Fitting an antibody to an acidic and aromatic site on S-adenosyl-L-homocysteine hydrolase

How does an antibody cover a surface that is greasy in some places and charged in others? Nonpolar side chains gain from leaving water, while charged ones pay for it unless they find a partner. Our target, S-adenosyl-L-homocysteine hydrolase from Arenibacterium arenosum, poses this problem at a site where tryptophan, tyrosine, methionine and valine lie among acidic residues.

The target sequence, which may be a single domain of the protein, is: MVCMPQYELDAALVDWYGERALPGQDGDPTTVWVSPETGTWSVVRYRADGNGCVIASGEDWNKAATRPEVVAALSD

We start from an antibody Fv with these heavy and light chains: VH: EVKLVESGEGLVKPGGSLKLSCAASGFTFSIYRMSWVRQTPEKRLDWVAYISFGGGTTYYADTVKGRFTISRDNARNTLYLQMSSLKSEDTAMYYCTRLGLRITEARLDVWGTGTTVTVSS VL: DIVMTQSQKFMSTSVGDRVSVTCKASQNVYQLLAWYQQKSGQSPKVVIYSITNRASGVPDRFTGSGSGTDFTLTISNVQSEDLAEYFCHQLYSKPLTFGGGTKLEIK

Here is the predicted structure of the unmutated complex.
């Protein structure tokens, strides 16, 4: 599980991986990041200690969004 | 079969120029970030340059900045390294490398066979 | 730049032994660390990524461990085909630097 300070994780997702947080996730337990260019995605949990952890990731977000393991990760 | 094949090897004098090419096959080249890595005669691996999947972002090691240019042609599945103002320290085997797609799989997951650059008086 | 240090350039071992190759980062690289194996005359190949994950086709006698700045590649039950040079590599911050390499020799 990849964990680092949330600013560093967010910057890496944007700058290295081309992923952007999907809109409309305020108040959710996790944040989904998706690359419009590659279709790759990351589900991030931001912890009270200031770290973000990637708890799930994959390819082809449109297909993945319906999979039970991804839906469970979004709810956790 | 996923493959990366470099070409453009050469013997050049200090101050000279050389362009390396890397032909990619067996995967969707346009969605992968790519790097050039070189291996010196002493077997040290030096990261040389990086390019984003669209080519809009590049990064260079300080030792080559201003002298080398990484570029890509996604329509031709080809990565390039234009080298100028070559120094003897640039003598190495140059590898084309593919970065993993996701932060959870960060690695150079495909390496080419390498092409030799020799800079000698 | 993040300096990756492999303090031993050479290690000798025997078939069946257990050997550990160490790597230190000059600053925290989190889980963004990989290990490469290079056999004579070949390109490097990834064997471990994200500190602990084995690449496809890599035997389970290869294990990665460590965290933050201190990392170890352990080969249990060493085989003659494990004769190679091993490099650590950080993918956290540009430039993406490598360790200096550790050459494993089989007695």

Residues are numbered sequentially along each chain, without a standard antibody scheme. At the outset, the third heavy loop, CDR-H3, reaches from the target's helical Leu13 and Tyr17 to its strand residues Thr40, Ser57 and Glu59. Both antibody chains meet target Trp16, and CDR-L1 lies along the target's N-terminal stretch. All structures and outcomes here are computed from models of the interface, and none is measured. Each variant is built on the best design so far, which we call the incumbent.

1. In simulations of the complex, the heavy Leu101Arg variant is predicted to bind far more favorably than the starting design. Leucine at this CDR-H3 position rests against target Thr40 and Glu59, offering only hydrocarbon to a charged neighbor. Arginine keeps those contacts, forms a salt bridge with Glu59 and donates a hydrogen bond to the backbone of target Thr38. Heavy Phe53 also gains contact with target Tyr17. The likely benefit is polar pairing added without sacrificing packing, and we carry Arg101 forward.

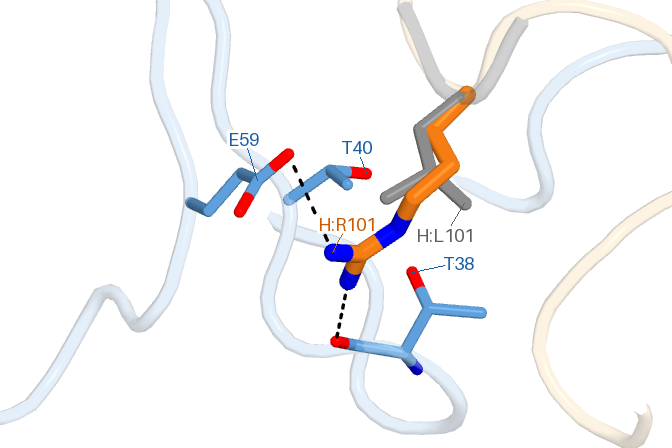
Heavy Leu101Arg, with the old side chain in gray, the new one in orange, and target Thr38, Thr40 and Glu59 in blue. Throughout, dashed lines are the polar contacts of just the one model drawn; the text goes by what most predictions agree on, which may be fewer bonds.

2. With heavy Arg102Tyr + Thr104Pro, the antibody is predicted to hold the target much less firmly. Both original CDR-H3 residues hydrogen-bond to target Ser57. Tyrosine bonds to target Glu59 instead, while proline makes only nonpolar contact with target Val2 and Val54. Light Tyr92 also loses its hydrogen bond to target Glu8. Contacts gained elsewhere apparently do not compensate, though this pair alone cannot tell us how to divide the blame.

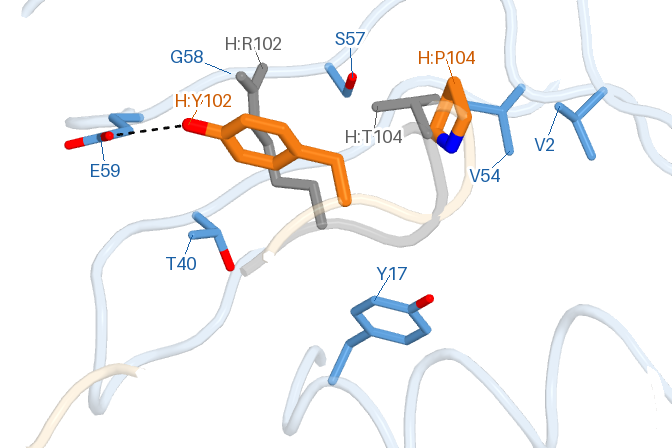
Heavy Arg102Tyr + Thr104Pro with target residues including Val2, Val54, Ser57 and Glu59.

3. Given heavy Phe53Glu, predicted affinity for the target increases. The phenylalanine in CDR-H2 touches target Tyr17 and Thr38. Glutamate retains only Thr38 and sits near the like charge of target Glu37, so its own contacts do not explain the gain. The benefit may be indirect, since heavy Tyr50 now hydrogen-bonds to the backbone of target Trp16 and heavy Tyr59 settles against that residue. Glu53 joins the incumbent.

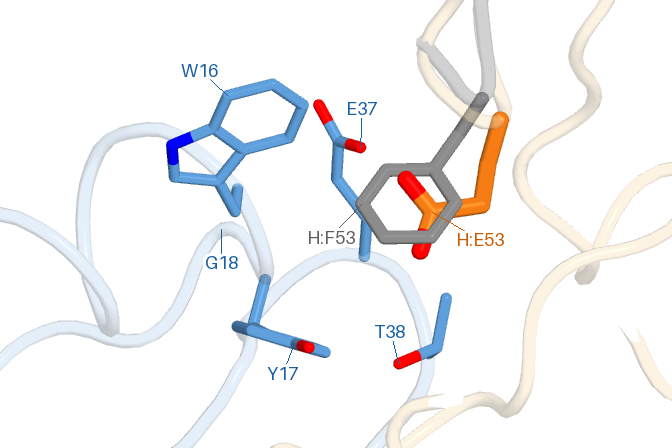
Heavy Phe53Glu with target Trp16, Tyr17, Gly18, Glu37 and Thr38.

4. In the modelled complex, light Tyr30Thr + Gln31Met binds far less favorably than the incumbent. In CDR-L1, the tyrosine covers target Met4 and Pro5, whereas the smaller threonine reaches only Met4. Replacing the glutamine removes a hydrogen bond to the backbone of target Cys3 and a contact with target Met1. Together, the mutations seem to loosen the hold on the N-terminal stretch.

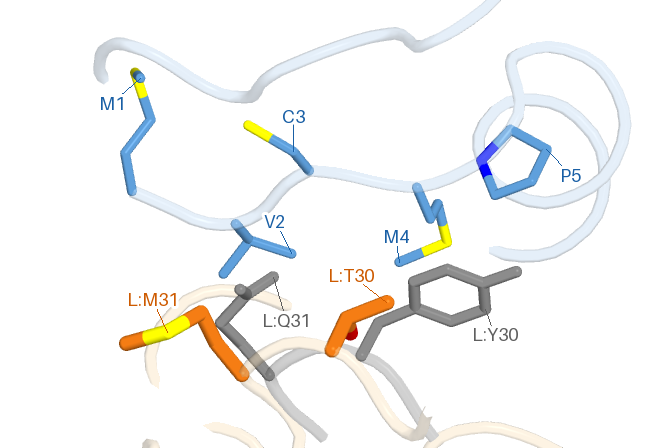
Light Tyr30Thr + Gln31Met beside target Met1 through Pro5.

5. With heavy Thr57Lys, the antibody is expected to hold the target about as firmly as before. This CDR-H2 threonine only grazes target Asp15. Lysine forms a salt bridge with it and a hydrogen bond to the backbone of target Val14, but also approaches target Arg20. That repulsion, along with the cost of ordering a flexible side chain, may cancel the gain. We keep threonine.

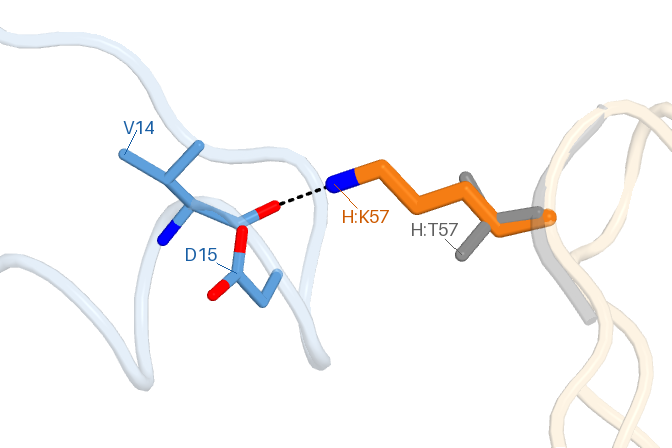
Heavy Thr57Lys with target Val14 and Asp15.

6. On making heavy Ala106Met, we see computed affinity fall sharply. Alanine in CDR-H3 scarcely reaches target Tyr17, while methionine lies against both Tyr17 and Trp16. Meanwhile, heavy Tyr50 and Tyr59 lose their respective hydrogen bond and packing with target Trp16, and heavy Arg102 loses a hydrogen bond to target Ser57. The extra bulk probably displaces neighbors that were already well seated.

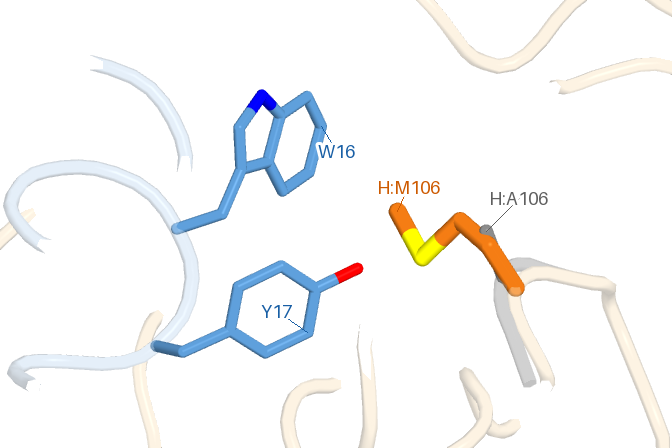
Heavy Ala106Met with target Trp16 and Tyr17.

7. In simulation, the heavy Arg33Lys variant is predicted to bind less favorably than the incumbent. Lysine preserves this CDR-H1 position's charge and its hydrogen bond to the backbone of target Trp16, but its packing shifts from target Tyr17 to Trp16. Again, heavy Tyr50 loses its bond to that tryptophan and heavy Tyr59 loses its contact. Even a conservative exchange, it seems, can unsettle the surrounding residues.

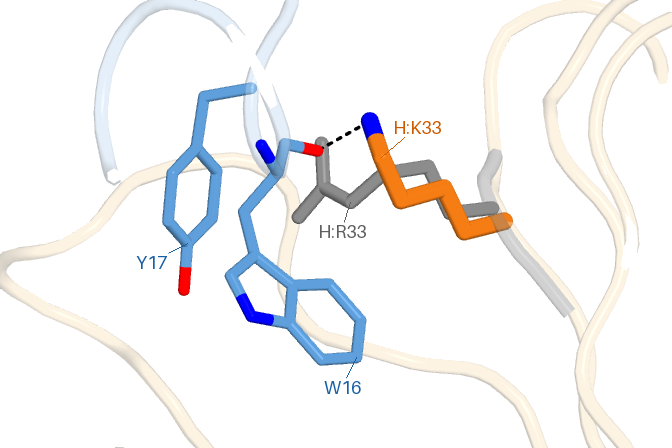
Heavy Arg33Lys beside target Trp16 and Tyr17.

8. With heavy Ile103Phe, the predicted hold on the target is much weaker. Isoleucine extends from CDR-H3 into a hydrophobic patch formed by target Val2, Leu13 and Tyr17. The phenylalanine cannot be placed reliably, so we have no new contacts to interpret. A rigid ring may simply be too large for the space, but that is conjecture.

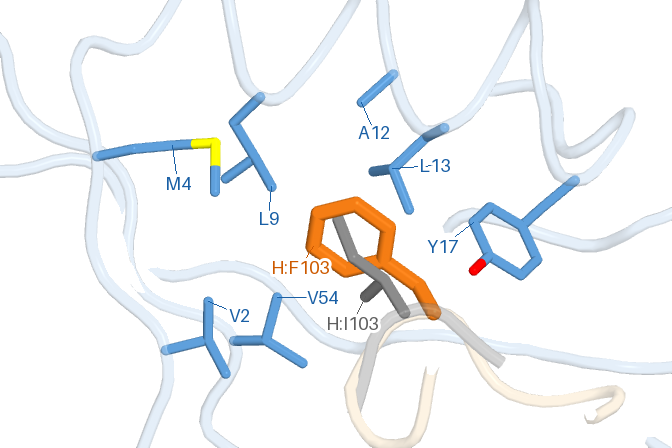
Heavy Ile103Phe among target residues including Val2, Met4, Leu13 and Tyr17.

9. Given light Lys94Val + Leu96Trp, affinity is expected to stay roughly where it is. Both CDR-L3 positions touch target Trp16 before and after. Elsewhere, the gains include a hydrogen bond from heavy Tyr50 to the backbone of target Asp15, and the losses include the one from light Tyr92 to target Glu8. This looks like an even trade, and the incumbent stays.

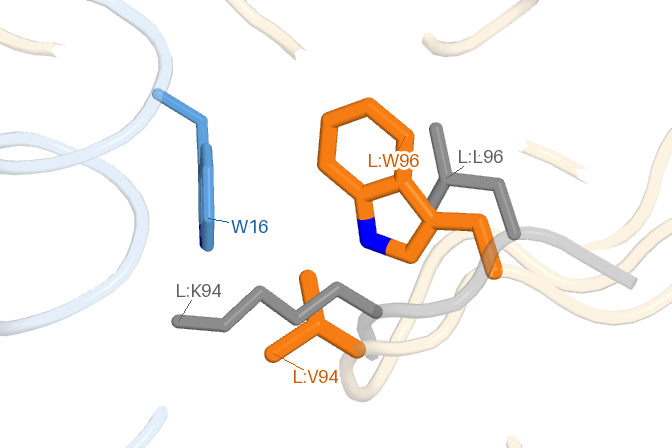
Light Lys94Val + Leu96Trp with target Trp16.

10. In the modelled complex, heavy Arg101Leu + light Tyr92His is expected to bind less favorably than the incumbent. Histidine in CDR-L3 preserves the hydrogen bond to target Glu8. Returning to leucine gives up the bond to the target Thr38 backbone and the salt bridge to target Glu59. Heavy Arg102 takes over that bridge but releases the backbone of target Ser57. In view of the first variant, the reversion is the likely cause, although the histidine is not tested alone.

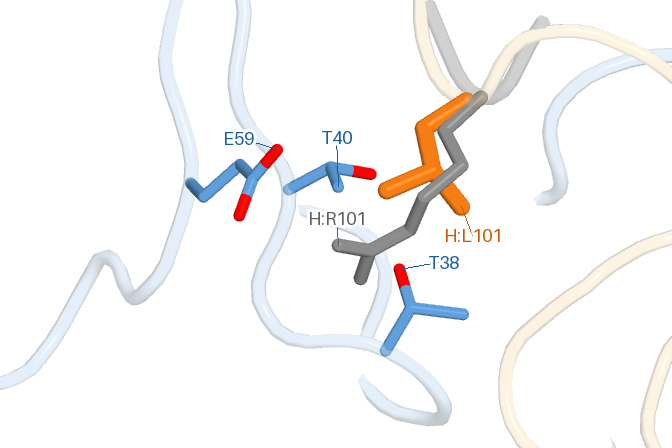
Heavy Arg101Leu with target Thr38, Thr40 and Glu59.

11. With heavy Gly100Glu, the modelled antibody holds the target far less firmly. Neither residue does more than brush target Tyr17. Next door in CDR-H3, however, heavy Arg101 loses its bond to the target Thr38 backbone, and heavy Tyr59 comes away from target Trp16. Glycine may permit a loop shape that glutamate cannot easily adopt, and the added charge finds no partner.

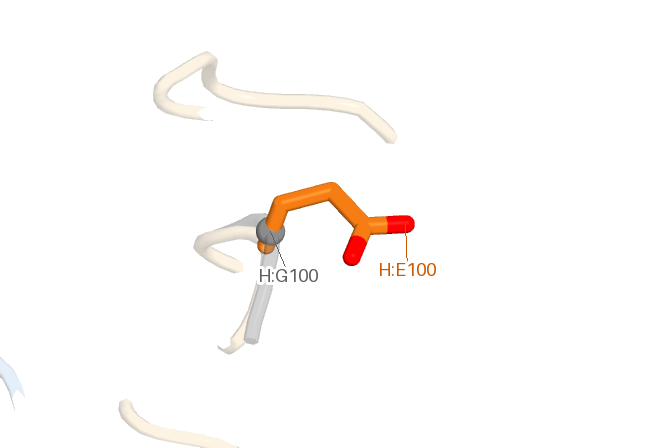
Heavy Gly100Glu, with no target residue near enough to be drawn.

12. With heavy Thr104Pro on its own, predicted affinity drops steeply. Threonine touches target Val54 and hydrogen-bonds to target Ser57. Proline touches both, as well as target Val2, but makes no such bond. Heavy Ile103 loses target Val2, and light Tyr92 loses its bond to target Glu8. Proline also restricts the backbone and removes its amide hydrogen, which may matter more than any single contact. This mutation could account for the second variant, leaving the effect of heavy Tyr102 unresolved.

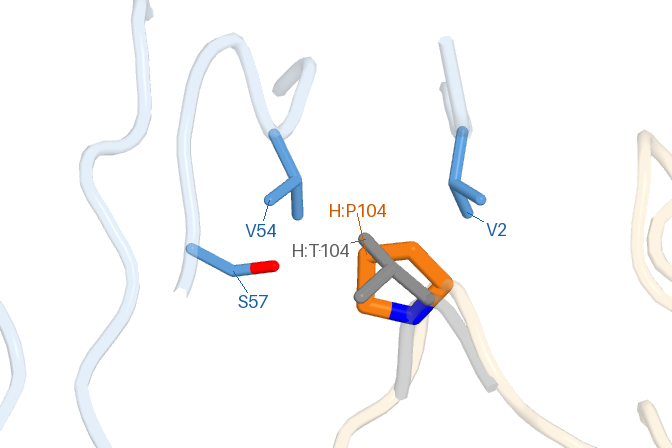
Heavy Thr104Pro with target Val2, Val54 and Ser57.

13. In simulations, heavy Arg33Gly + Gly54Asn is predicted to bind more favorably than the incumbent. Glycine abandons the arginine's contacts with target Trp16 and Tyr17, while asparagine in CDR-H2 hydrogen-bonds to target Glu37, previously almost out of that position's reach. Heavy Tyr50 and Tyr59 gain hydrogen bonds to target Asp15, and heavy Leu99 meets target Trp16, perhaps because removing arginine lets them close in. The hydrogen bonds to target Ser57 and Glu8 that vanished with proline vanish here too, so they appear dispensable. We cannot credit either mutation separately, and both go forward.

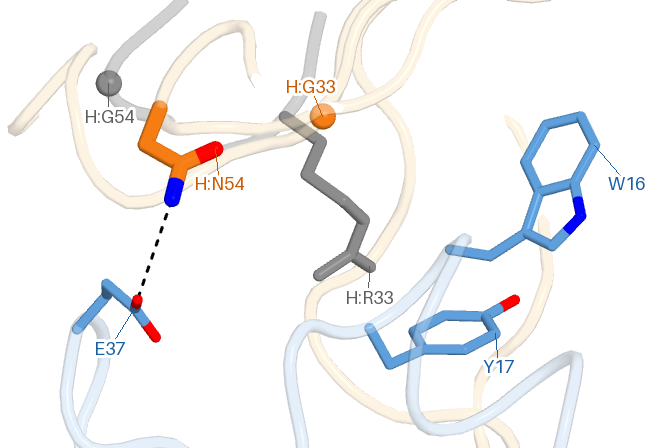
Heavy Arg33Gly + Gly54Asn with target Trp16, Tyr17 and Glu37.

14. With heavy Leu99Pro + Arg102Lys, the antibody is predicted to hold on about as firmly as the new incumbent. In CDR-H3, proline gives up leucine's contacts with target Trp16 and Tyr17. Lysine trades arginine's bond to the target Ser57 backbone for a salt bridge with target Glu59, and heavy Thr104 regains its bond to Ser57. The effects may offset each other, or both may be small. Neither mutation is kept.

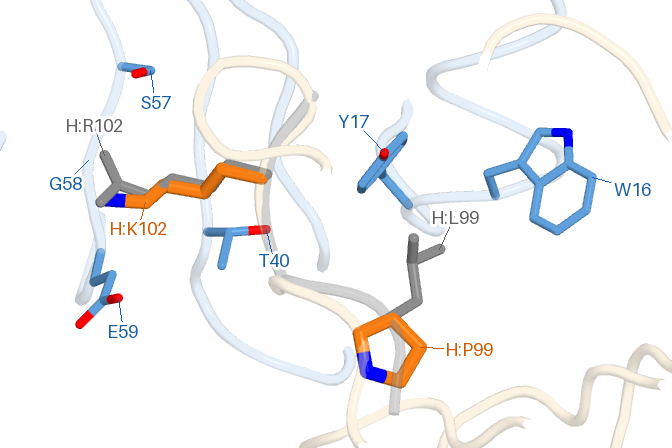
Heavy Leu99Pro + Arg102Lys with target residues including Trp16, Tyr17, Ser57 and Glu59.

15. Given heavy Tyr59Phe, computed affinity is essentially unchanged. Removing the hydroxyl from this CDR-H2 residue removes its hydrogen bond to target Asp15, but the ring still lies against Asp15 and Trp16. That bond probably earns little over what both partners could get from water. Tyrosine stays.

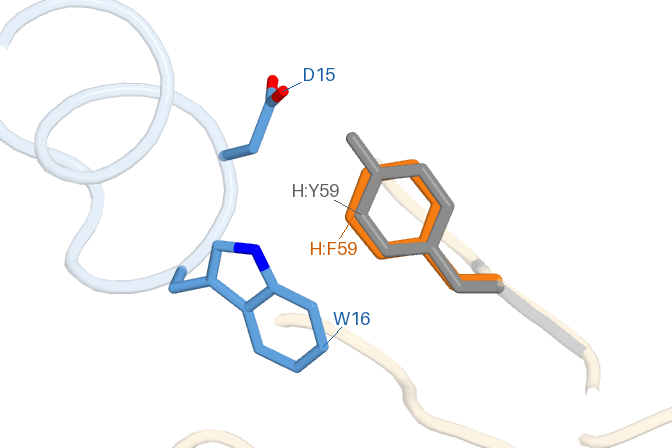
Heavy Tyr59Phe with target Asp15 and Trp16.

16. In the modelled complex, the heavy Asn54Val variant binds about as favorably as the incumbent. Valine leans against target Glu37 where asparagine made a hydrogen bond. This suggests that the gain in the thirteenth variant does not depend on that particular bond, although having some side chain here may still help. We retain asparagine.

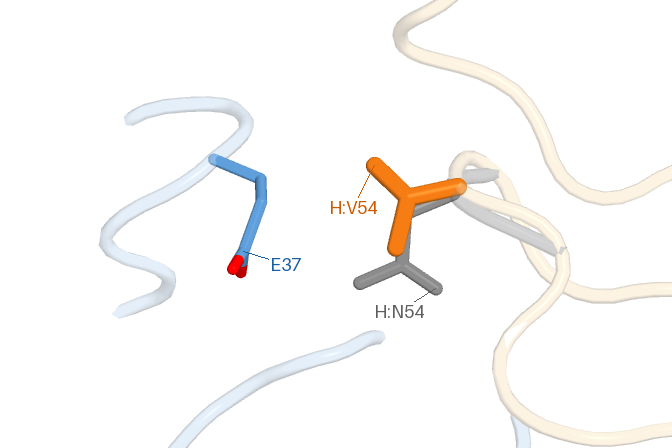
Heavy Asn54Val beside target Glu37.

17. With heavy Asn54Gln + light Tyr30Ile, the antibody is expected to hold the target less firmly. Glutamine touches target Glu37 without a hydrogen bond. Isoleucine keeps target Met4 but misses Pro5, and neighboring light Gln31 loses its bond to the target Cys3 backbone. Bonds regained at target Ser57 and Glu8 do not make up the difference. Since heavy position 54 tolerates valine, and the CDR-L1 losses echo the fourth variant, suspicion falls on the light mutation, though it is not isolated.

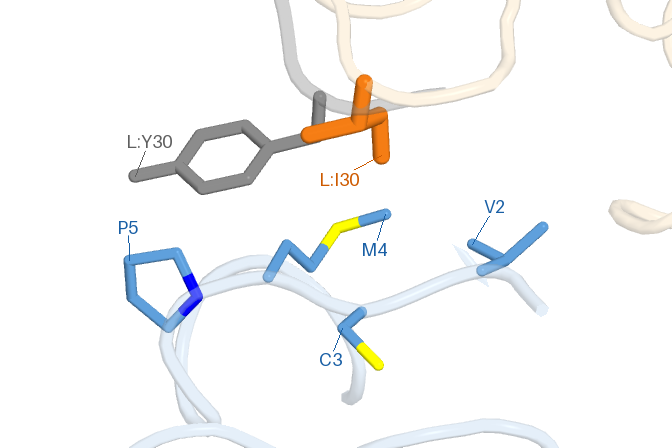
Light Tyr30Ile with target Val2, Cys3, Met4 and Pro5.

The best design overall is therefore the thirteenth variant, which carries heavy Arg33Gly + Phe53Glu + Gly54Asn + Leu101Arg and an unchanged light chain. Its interface is modelled with confidence, and it is predicted to bind far more favorably than the starting design.

Its sequence is: VH: EVKLVESGEGLVKPGGSLKLSCAASGFTFSIYGMSWVRQTPEKRLDWVAYISENGGTTYYADTVKGRFTISRDNARNTLYLQMSSLKSEDTAMYYCTRLGRRITEARLDVWGTGTTVTVSS VL: DIVMTQSQKFMSTSVGDRVSVTCKASQNVYQLLAWYQQKSGQSPKVVIYSITNRASGVPDRFTGSGSGTDFTLTISNVQSEDLAEYFCHQLYSKPLTFGGGTKLEIK

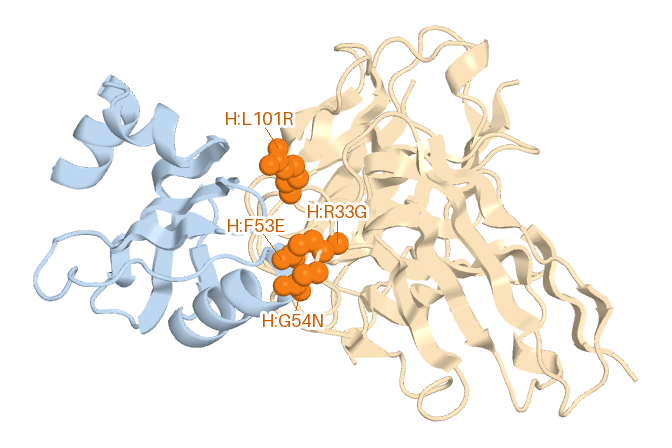
The whole final complex, with the target in pale blue, the antibody in pale orange and the side chains that differ from the start as orange spheres.

So what does this target want from a binder? Most clearly, the predictions favor arginine at heavy 101, long enough to lie across target Thr40 while pairing with Glu59 and the Thr38 backbone. Around it, they favor keeping glycine at heavy 100, isoleucine at 103 for the hydrophobic patch, threonine at 104 and a small residue at 106. Near target Asp15 and Trp16, they favor well-seated aromatic rings at heavy 50 and 59, with the hydroxyl optional at 59. Glutamate at heavy 53 helps, perhaps indirectly, as does glycine at heavy 33 combined with asparagine or valine at 54. Along the target's N-terminal stretch, they favor a broad tyrosine ring at light 30 and a backbone-bonding glutamine at light 31.

The predictions disfavor extra bulk at heavy 103 or 106, glutamate at heavy 100, proline at heavy 104 and lysine at heavy 33. An added salt bridge or a larger hydrophobic side chain does not by itself improve modelled binding, so each new contact has to be weighed against what it costs the neighboring residues.